Sequence changes in a minibinder against an Exportin-2 central domain-containing protein

The target was the Exportin-2 central domain-containing protein from Eubacteriales, of which the sequence used may be a single domain.

Target sequence: MARIEKSKPFVDTLELSDGEKDLQIEIKLDLNSVAHRYRPCQIALVEAEKLAEQNPNDPACLNAYGEAICSMFQLIFGEVNTEKIMEFYEDDYSTMLLDLMPYLAQTIVPALQAERERKISQAKHARRFLR

Starting binder, a minibinder of 80 residues: SEFEQAERHAIRLFLHYFRGLELLSPEERRRILAALLALFEAMRAVKAVRRRRGREGRRARREAERRLREALEAAREFER

Folding the sequences together gives this model.
């Protein structure tokens, strides 16, 4: 017997603080759509790597990598939340990366992988019963 | 600088880790995640000692930078 369940959105609350100000953002993410929407991030990364190969000390290289990560933030957090995050950190880009990249790596990516594995398992069970 | 190189590699490795949801085995994911976390920790250590002064501060900065080089070297394994 096969069971197919509709995917639930990933929901989380992220609080950022620098000791003087706080920012709270709400995350609601359709995990199934993310894999289809990461291509702009991939394209931006390729462009950043081309610049770094040509002139690694050019400030434009860091800006290009920044655009790639901005695309990733927009994909995960949405445009409104990404604007709030960028405003919260202002020019302290390295602190922003060190605060947010571990969250993405340890929380978001595993959730994406788990949802993908769940969908693959469901598709295999459905095919078996329909054949 | 080594820190700037580490920032670029952290972003690159993260996007590879993120993109690799369909292509990476669980073992590969764990290895990349471990390298990412080590790189993040080494970067934090550099920031924490960046403004320390004197002879002890110089030693702390050199040690933090050495650990960053090691984390970056390990992270470059995944450039393929």
């Amino acid at each position: 017997m096969a069971r197919i369940e509709k995917s639930k959105p990933f929901v989380d609350t992220l609080e950022l603080s620098d000791g003087e100000k706080d920012l709270q953002i709400e995350i609601k993410l359709d995990l199934n759509s993310v894999a289809h929407r990461y291509r702009p991030c991939q394209i931006a990364l390729v462009e950043a790597e081309k610049l770094a190969e040509q002139n690694p000390n050019d400030p434009a290289c860091l800006n290009a990598y920044g655009e790639a990560i901005c695309s990733m933030f927009q994909l995960i957090f949405g445009e409104v939340n990404t604007e709030k995050i960028m405003e919260f950190y202002e020019d302290d880009y390295s602190t922003m990366l060190l605060d947010l990249m571990p969250y993405l790596a340890q929380t978001i990516v595993p959730a994406l992988q788990a949802e993908r594995e769940r969908k693959i398992s469901q598709a295999k069970h459905a095919r078996r019963f329909l054949r | 600088s080594e820190f700037e190189q580490a920032e670029r590699h952290a972003i690159r490795l993260f996007l590879h880790y993120f993109r690799g949801l369909e292509l990476l085995s669980p073992e590969e994911r764990r290895r990349i995640l471990a390298a990412l976390l080590a790189l993040f920790e080494a970067m934090r250590a550099v920031k924490a000692v960046r403004r320390r002064r004197g002879r002890e501060g110089r030693r702390a900065r050199r040690e933090a930078e050495r650990r960053l080089r090691e984390a970056l070297e390990a992270a470059r394994e995944f450039e393929r």

No experimental measurements were used; the structures and the effects on binding are all computational predictions.

1. When introduced together into this binder, E7I and L21Y were predicted to improve binding to the target, and the pair became the template. Both positions lie on helix 1. E7 had only come near the target's L62, S94 and L97, whereas I7 packed against L62. L21 had covered V109, L112 and Q113; Y21 kept the last two and exchanged V109 for R116. Tyrosine, part ring and part hydroxyl, probably suits a surface that is both greasy and polar.

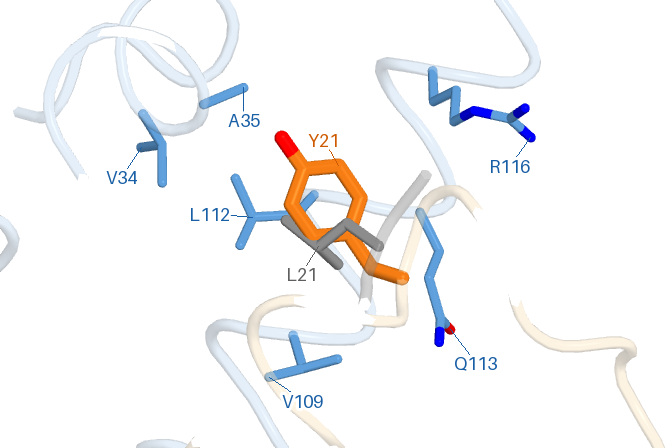
Close-up of L21Y, with the old side chain in gray, the new one in orange and the target's V34, A35, V109, L112, Q113 and R116 in blue. Here and below, any dashes link polar atoms that lie close in one sampled model; the text counts only contacts that most of the models share.

2. Variant I7K, R8Y, L37S on the binder: predicted affinity decreased greatly relative to the template, which was kept. In the template, I7 packed on the target's L62, R8 packed on Y65 and hydrogen-bonded to the backbone of P56, and L37, on helix 2, lay against Q106. The variant could not be placed with confidence, so its new contacts cannot be read. Small, polar serine may have been a poor substitute for leucine's greasy surface, but the three edits were not separated.

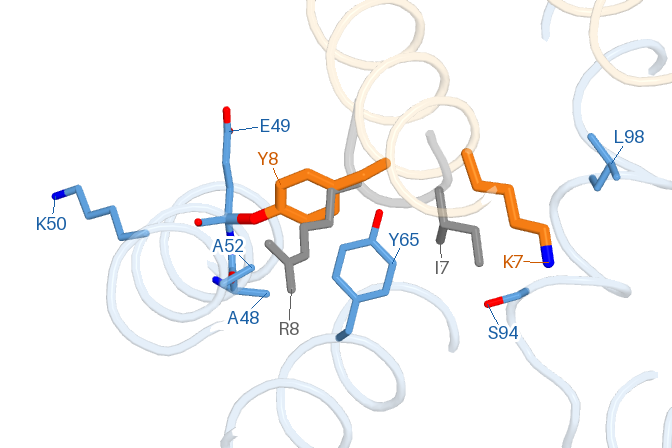
Close-up of R8Y and I7K beside the target's A48, E49, K50, A52, Y65, S94 and L98.

3. L37G and F40W, both on helix 2, tested on the target: a probable and large impairment by prediction, so the template stayed. W40 held the same target residues as F40 had (L98, M101 and P102), while G37 lost the contact with Q106. Elsewhere, the binder's Y17 lost its hydrogen bond to the backbone of A105, and L33 its packing on A105. Glycine has no side chain with which to replace leucine's contact, which may have contributed.

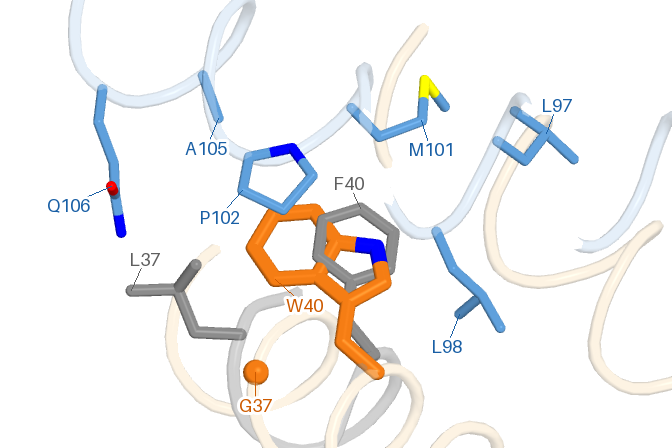
Close-up of F40W and L37G, with the target's L97, L98, M101, P102, A105 and Q106.

4. Here F3L, R8Q and L37N were together predicted to lower binding, and the template was retained. L3 no longer held the target's S94, which F3 had packed against. Q8 still lay on Y65 and added L62, but the hydrogen bond from R8 to the backbone of P56 was gone. N37 replaced leucine's packing on Q106 with a hydrogen bond to it. Leucine is smaller than phenylalanine, which may explain the lost contact at position 3; the share of each edit is unknown.

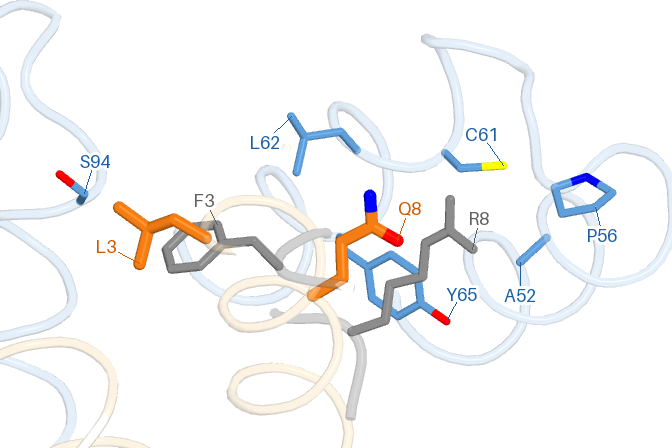
Close-up of R8Q and F3L, with the target's A52, P56, C61, L62, Y65 and S94.

5. When introduced into this binder, I7E, F18A and R19E, all on helix 1, were predicted to have about no net effect on binding to the target; the template was not changed. E7 gave up L62 for a hydrogen bond to the target's S94. A18 kept only Y38 of the five residues F18 had touched, losing V34, I76, V109 and L112. E19 left Y38 and formed a salt bridge with R39, a pairing of opposite charges that may have offset part of the loss.

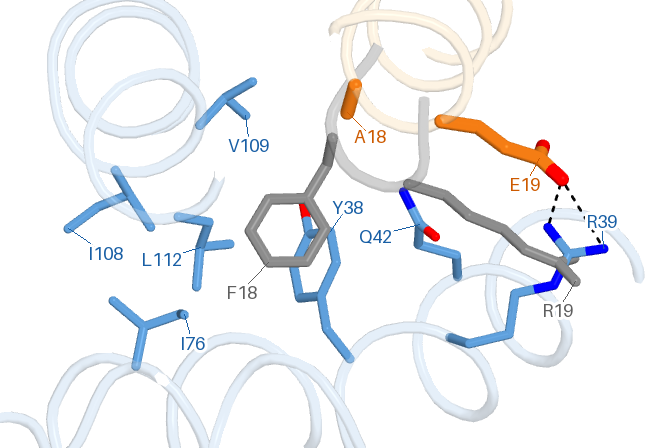
Close-up of F18A and R19E, with the target's Y38, R39, Q42, I76, I108, V109 and L112.

6. Variant R8K, F14H, Y21W on the binder: predicted affinity decreased greatly relative to the template, which was kept. K8 lost the packing on the target's Y65 and the bond to the backbone of P56, coming only near E49, E53 and P56. H14 gained a hydrogen bond to Y38 and kept M72, M101 and A105, but lost L104. W21 touched the same residues as Y21. Histidine is more polar than phenylalanine and probably fits this greasy patch less well, though the edits came together.

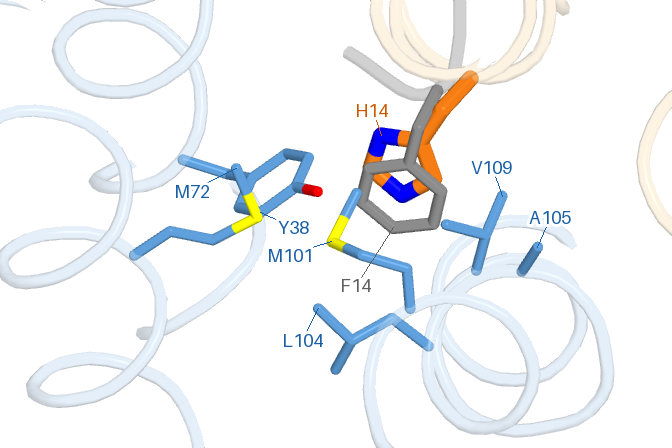
Close-up of F14H, with the target's Y38, M72, M101, L104, A105 and V109.

7. R19N, E22Q and M43F on the target: a probable and large impairment by prediction, leaving the template in place. On helix 1, N19 exchanged R19's packing on Y38 for a hydrogen bond to the target's Q42, and Q22 only came near Q113 and R116, where E22 had packed on R116. On helix 2, F43 rested on L98, as M43 had. These modest shifts do not account for so large a predicted loss.

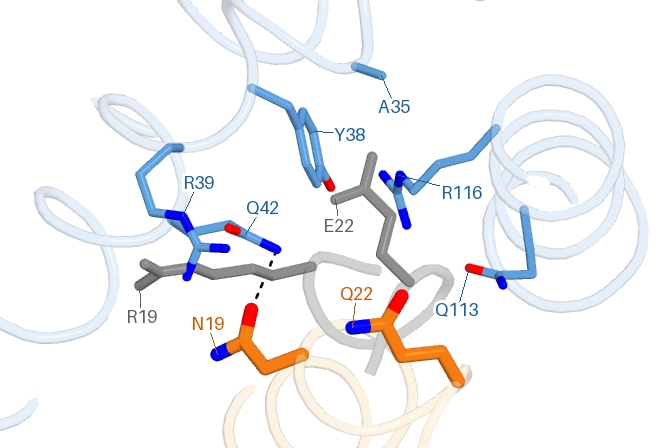
Close-up of R19N and E22Q, with the target's A35, Y38, R39, Q42, Q113 and R116.

8. Here Y17F and K47R were together predicted to lower binding greatly, and the template was retained. Y17, on helix 1, had bonded to the backbone of the target's A105 and packed on A105 and V109; F17 kept only V109. K47, on helix 2, had paired with D92 and hydrogen-bonded to S94 and T95; R47 kept the bond to T95 and added packing on L98, but lost D92 and S94. Phenylalanine lacks the hydroxyl needed for the bond to A105, a likely part of the cost.

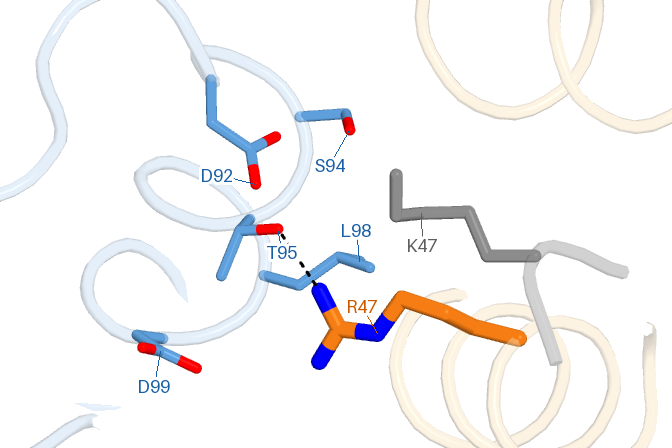
Close-up of K47R, with the target's D92, S94, T95, L98 and D99.

9. When introduced into this binder, R12L, Y17R and E22R, all on helix 1, were predicted to impair binding to the target greatly, and the template was kept. R12 had formed a salt bridge with the target's E49, Y17 had held A105 and V109, and E22 had packed on R116. No reliable placement was obtained for the variant. Uncharged leucine cannot form a salt bridge with E49, which may be one reason among several.

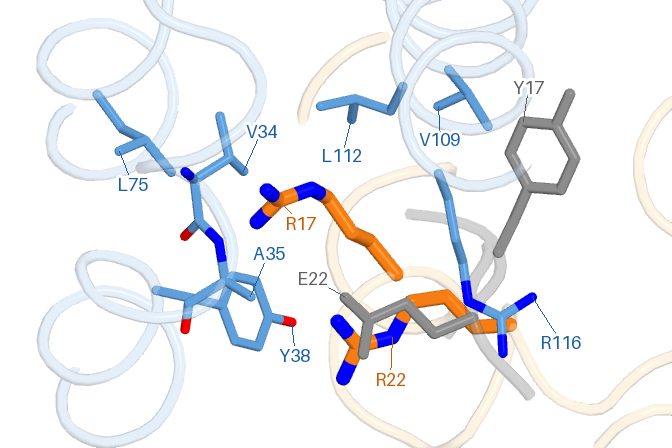
Close-up of Y17R and E22R, the variant laid onto the earlier design's pose, with the target's V34, A35, Y38, L75, V109, L112 and R116.

10. Variant Y17I, Y21I, L33Y on the binder: predicted affinity decreased greatly relative to the template, which did not change. Y17 had bonded to the backbone of the target's A105, Y21 had covered L112, Q113 and R116, and L33, on helix 2, had packed on A105. The placement was again too uncertain for new contacts to be described. Isoleucine, like phenylalanine, has no hydroxyl to offer A105, a plausible contribution that this set does not isolate.

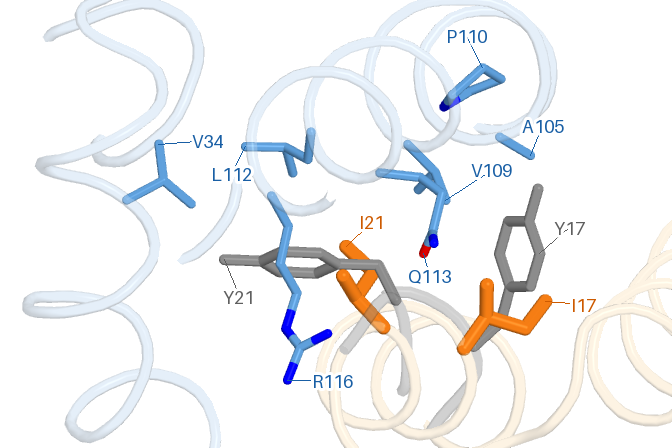
Close-up of Y21I and Y17I, with the target's V34, A105, V109, P110, L112, Q113 and R116.

11. I7G, I11T and R12K, all on helix 1, tested on the target: a probable impairment by prediction, so the template stayed. G7 lost the packing on the target's L62. T11 kept Y65 but lost I69 and L97. K12 preserved the salt bridge with E49 and also packed on it. Threonine is more polar than isoleucine and may be less at home among these greasy neighbors.

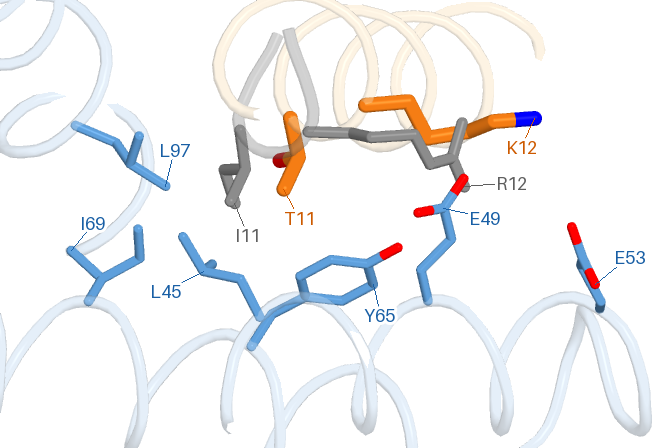
Close-up of I11T and R12K, with the target's L45, E49, E53, Y65, I69 and L97.

12. Here Q5R, I11V and M43L were together predicted to raise binding, and the set became the new template. R5, on helix 1, came near the target's E53, where Q5 had touched nothing. V11 gave up Y65, I69 and L97 for M101, and L43, on helix 2, still packed on L98. Elsewhere, the binder's F14 and Y21 both gained V109, while R8 lost its bond to the backbone of P56. The positive charge of R5 near E53 may have helped, but the credit cannot be divided.

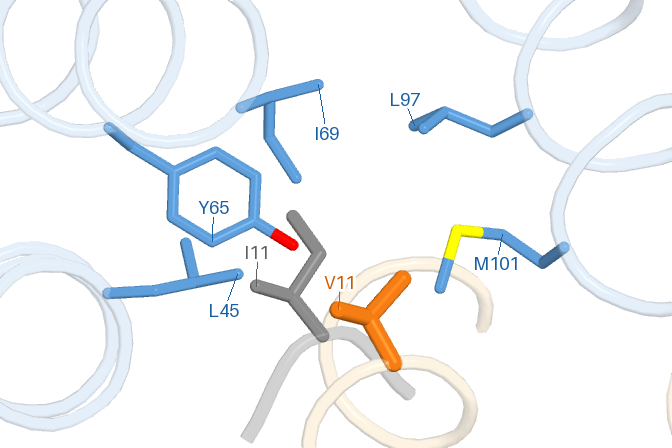
Close-up of I11V, with the target's L45, Y65, I69, L97 and M101.

13. When introduced into this binder, F18A, E22P and A38E were predicted to improve binding to the target, and they too were carried into the template. A18 only came near Y38 and V109, where F18 had packed on the target's Y38, Q42, V109 and L112. P22 gave up a salt bridge with R116 and packed on Q113. Position 38, on helix 2, touched nothing before or after. The contacts do not explain this gain.

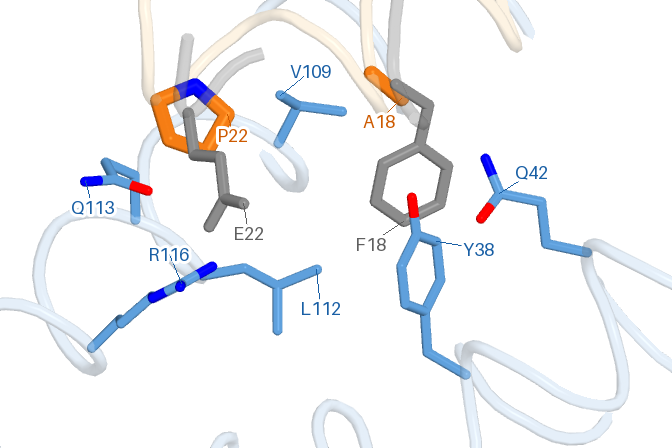
Close-up of F18A and E22P, with the target's Y38, Q42, V109, L112, Q113 and R116.

14. Variant R52M, E56R on the binder: predicted affinity about matched to the template, which was kept. Position 52 sits in a loop and position 56 on helix 3. Neither touched the target before or after the edit, which is consistent with the small effect.

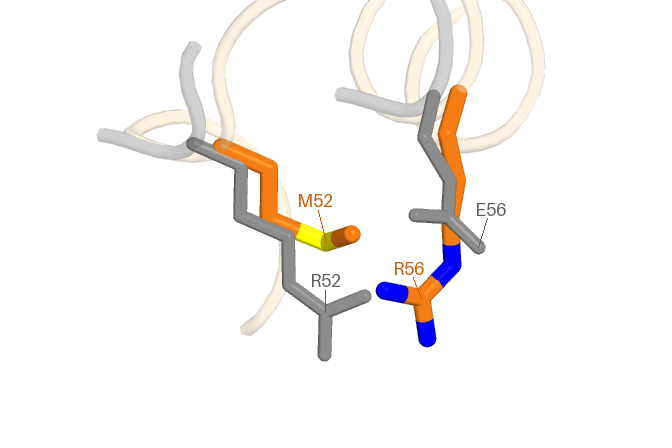
Close-up of R52M and E56R, with no target residue close enough to be drawn.

15. R8Y, P22Q and L43R on the target: a probable and large impairment by prediction, leaving the template in place. On helix 1, Y8 kept the target's Y65 and added E49 and A52, and Q22 exchanged packing on Q113 for a hydrogen bond to it. On helix 2, R43 still lay on L98, but nearby R44 lost its packing there and K47 its hydrogen bond to S94. A charged arginine probably suits greasy L98 less well than leucine did, though no edit was tested alone.

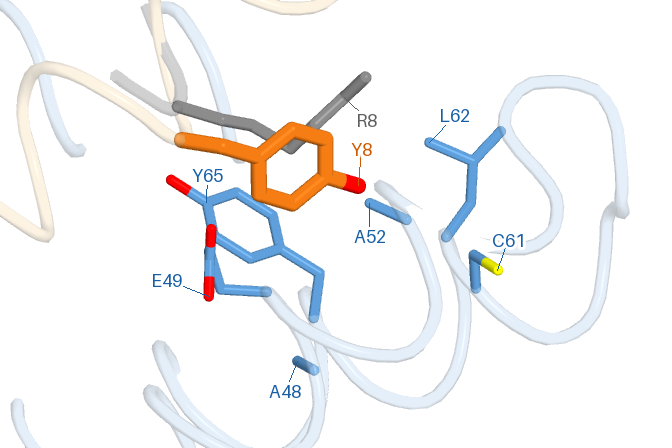
Close-up of R8Y, with the target's A48, E49, A52, C61, L62 and Y65.

16. Here L15W and R44I were together predicted to lower binding greatly, and the template was retained. On helix 1, W15 kept the target's L45, lost V46 and added Y38, Q42 and M72. On helix 2, R44 had bonded to the backbone of L98 and formed a salt bridge with D99; I44 kept only packing on L98. Isoleucine can make neither polar interaction, a likely contributor.

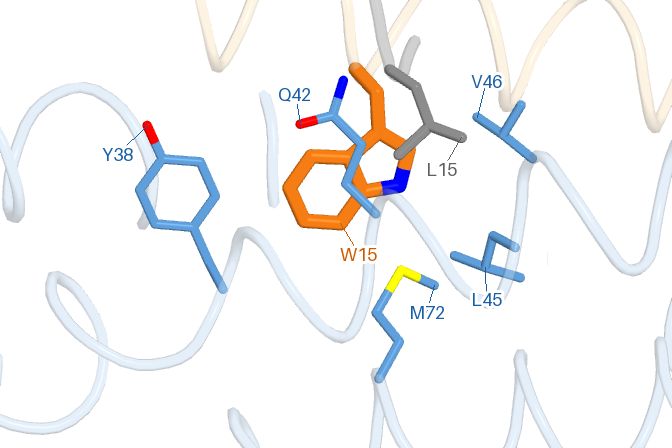
Close-up of L15W, with the target's Y38, Q42, L45, V46 and M72.

The best design overall was therefore the template set in trial 13, which carried Q5R, E7I, I11V, F18A, L21Y, E22P, A38E and M43L and was predicted to bind far better than the starting binder.

Final binder: SEFERAIRHAVRLFLHYARGYPLLSPEERRRILAALLELFEALRAVKAVRRRRGREGRRARREAERRLREALEAAREFER

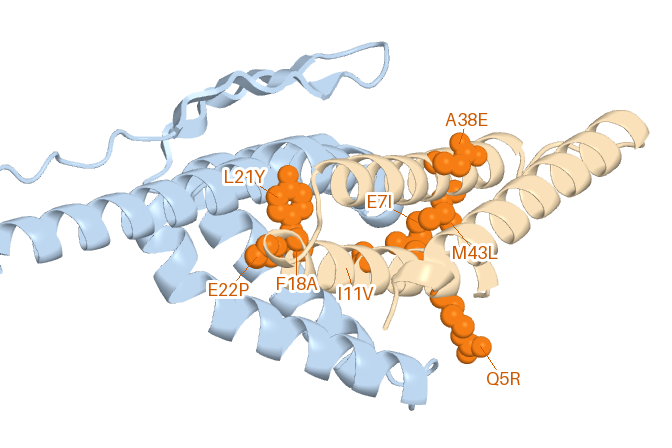
The whole final complex, with the target in pale blue, the binder in pale orange and the side chains that differ from the start as orange spheres.

What the predictions favor for this target is a greasy core with charged and hydrogen-bonding side chains around it. In the core, the binder's F14 lay on the target's M101, L104, A105 and V109, L15 on L45 and V46, F40 on L98, M101 and P102, and L43 on L98. Nonpolar side chains suited these places, yet size mattered too: sets containing L15W, F40W or M43F all fared far worse. L37 also appears best left as leucine, since glycine, serine and asparagine each came in losing sets.

Y17 deserves particular care. Its hydroxyl reached the backbone of A105, and every set that replaced it, with phenylalanine, arginine or isoleucine, was predicted to be far worse. Y21 suited the mixed surface of V109, P110 and Q113.

The target's acidic residues call for positive partners: R5 for E53, R12 for E49, R44 for D99 and K47 for D92. Charge alone may not suffice, as K47R came in a losing set. At position 7 isoleucine is a reasonable choice, with lysine and glycine appearing only in losing sets, but glutamate came in a set that held even. A large side chain at position 18 seems unnecessary, since alanine appeared in one neutral set and one improved set.

Most edits were tried in groups, so these preferences remain tentative. The predictions advise against removing the polar anchors at 17 and 44, or placing charge against L98.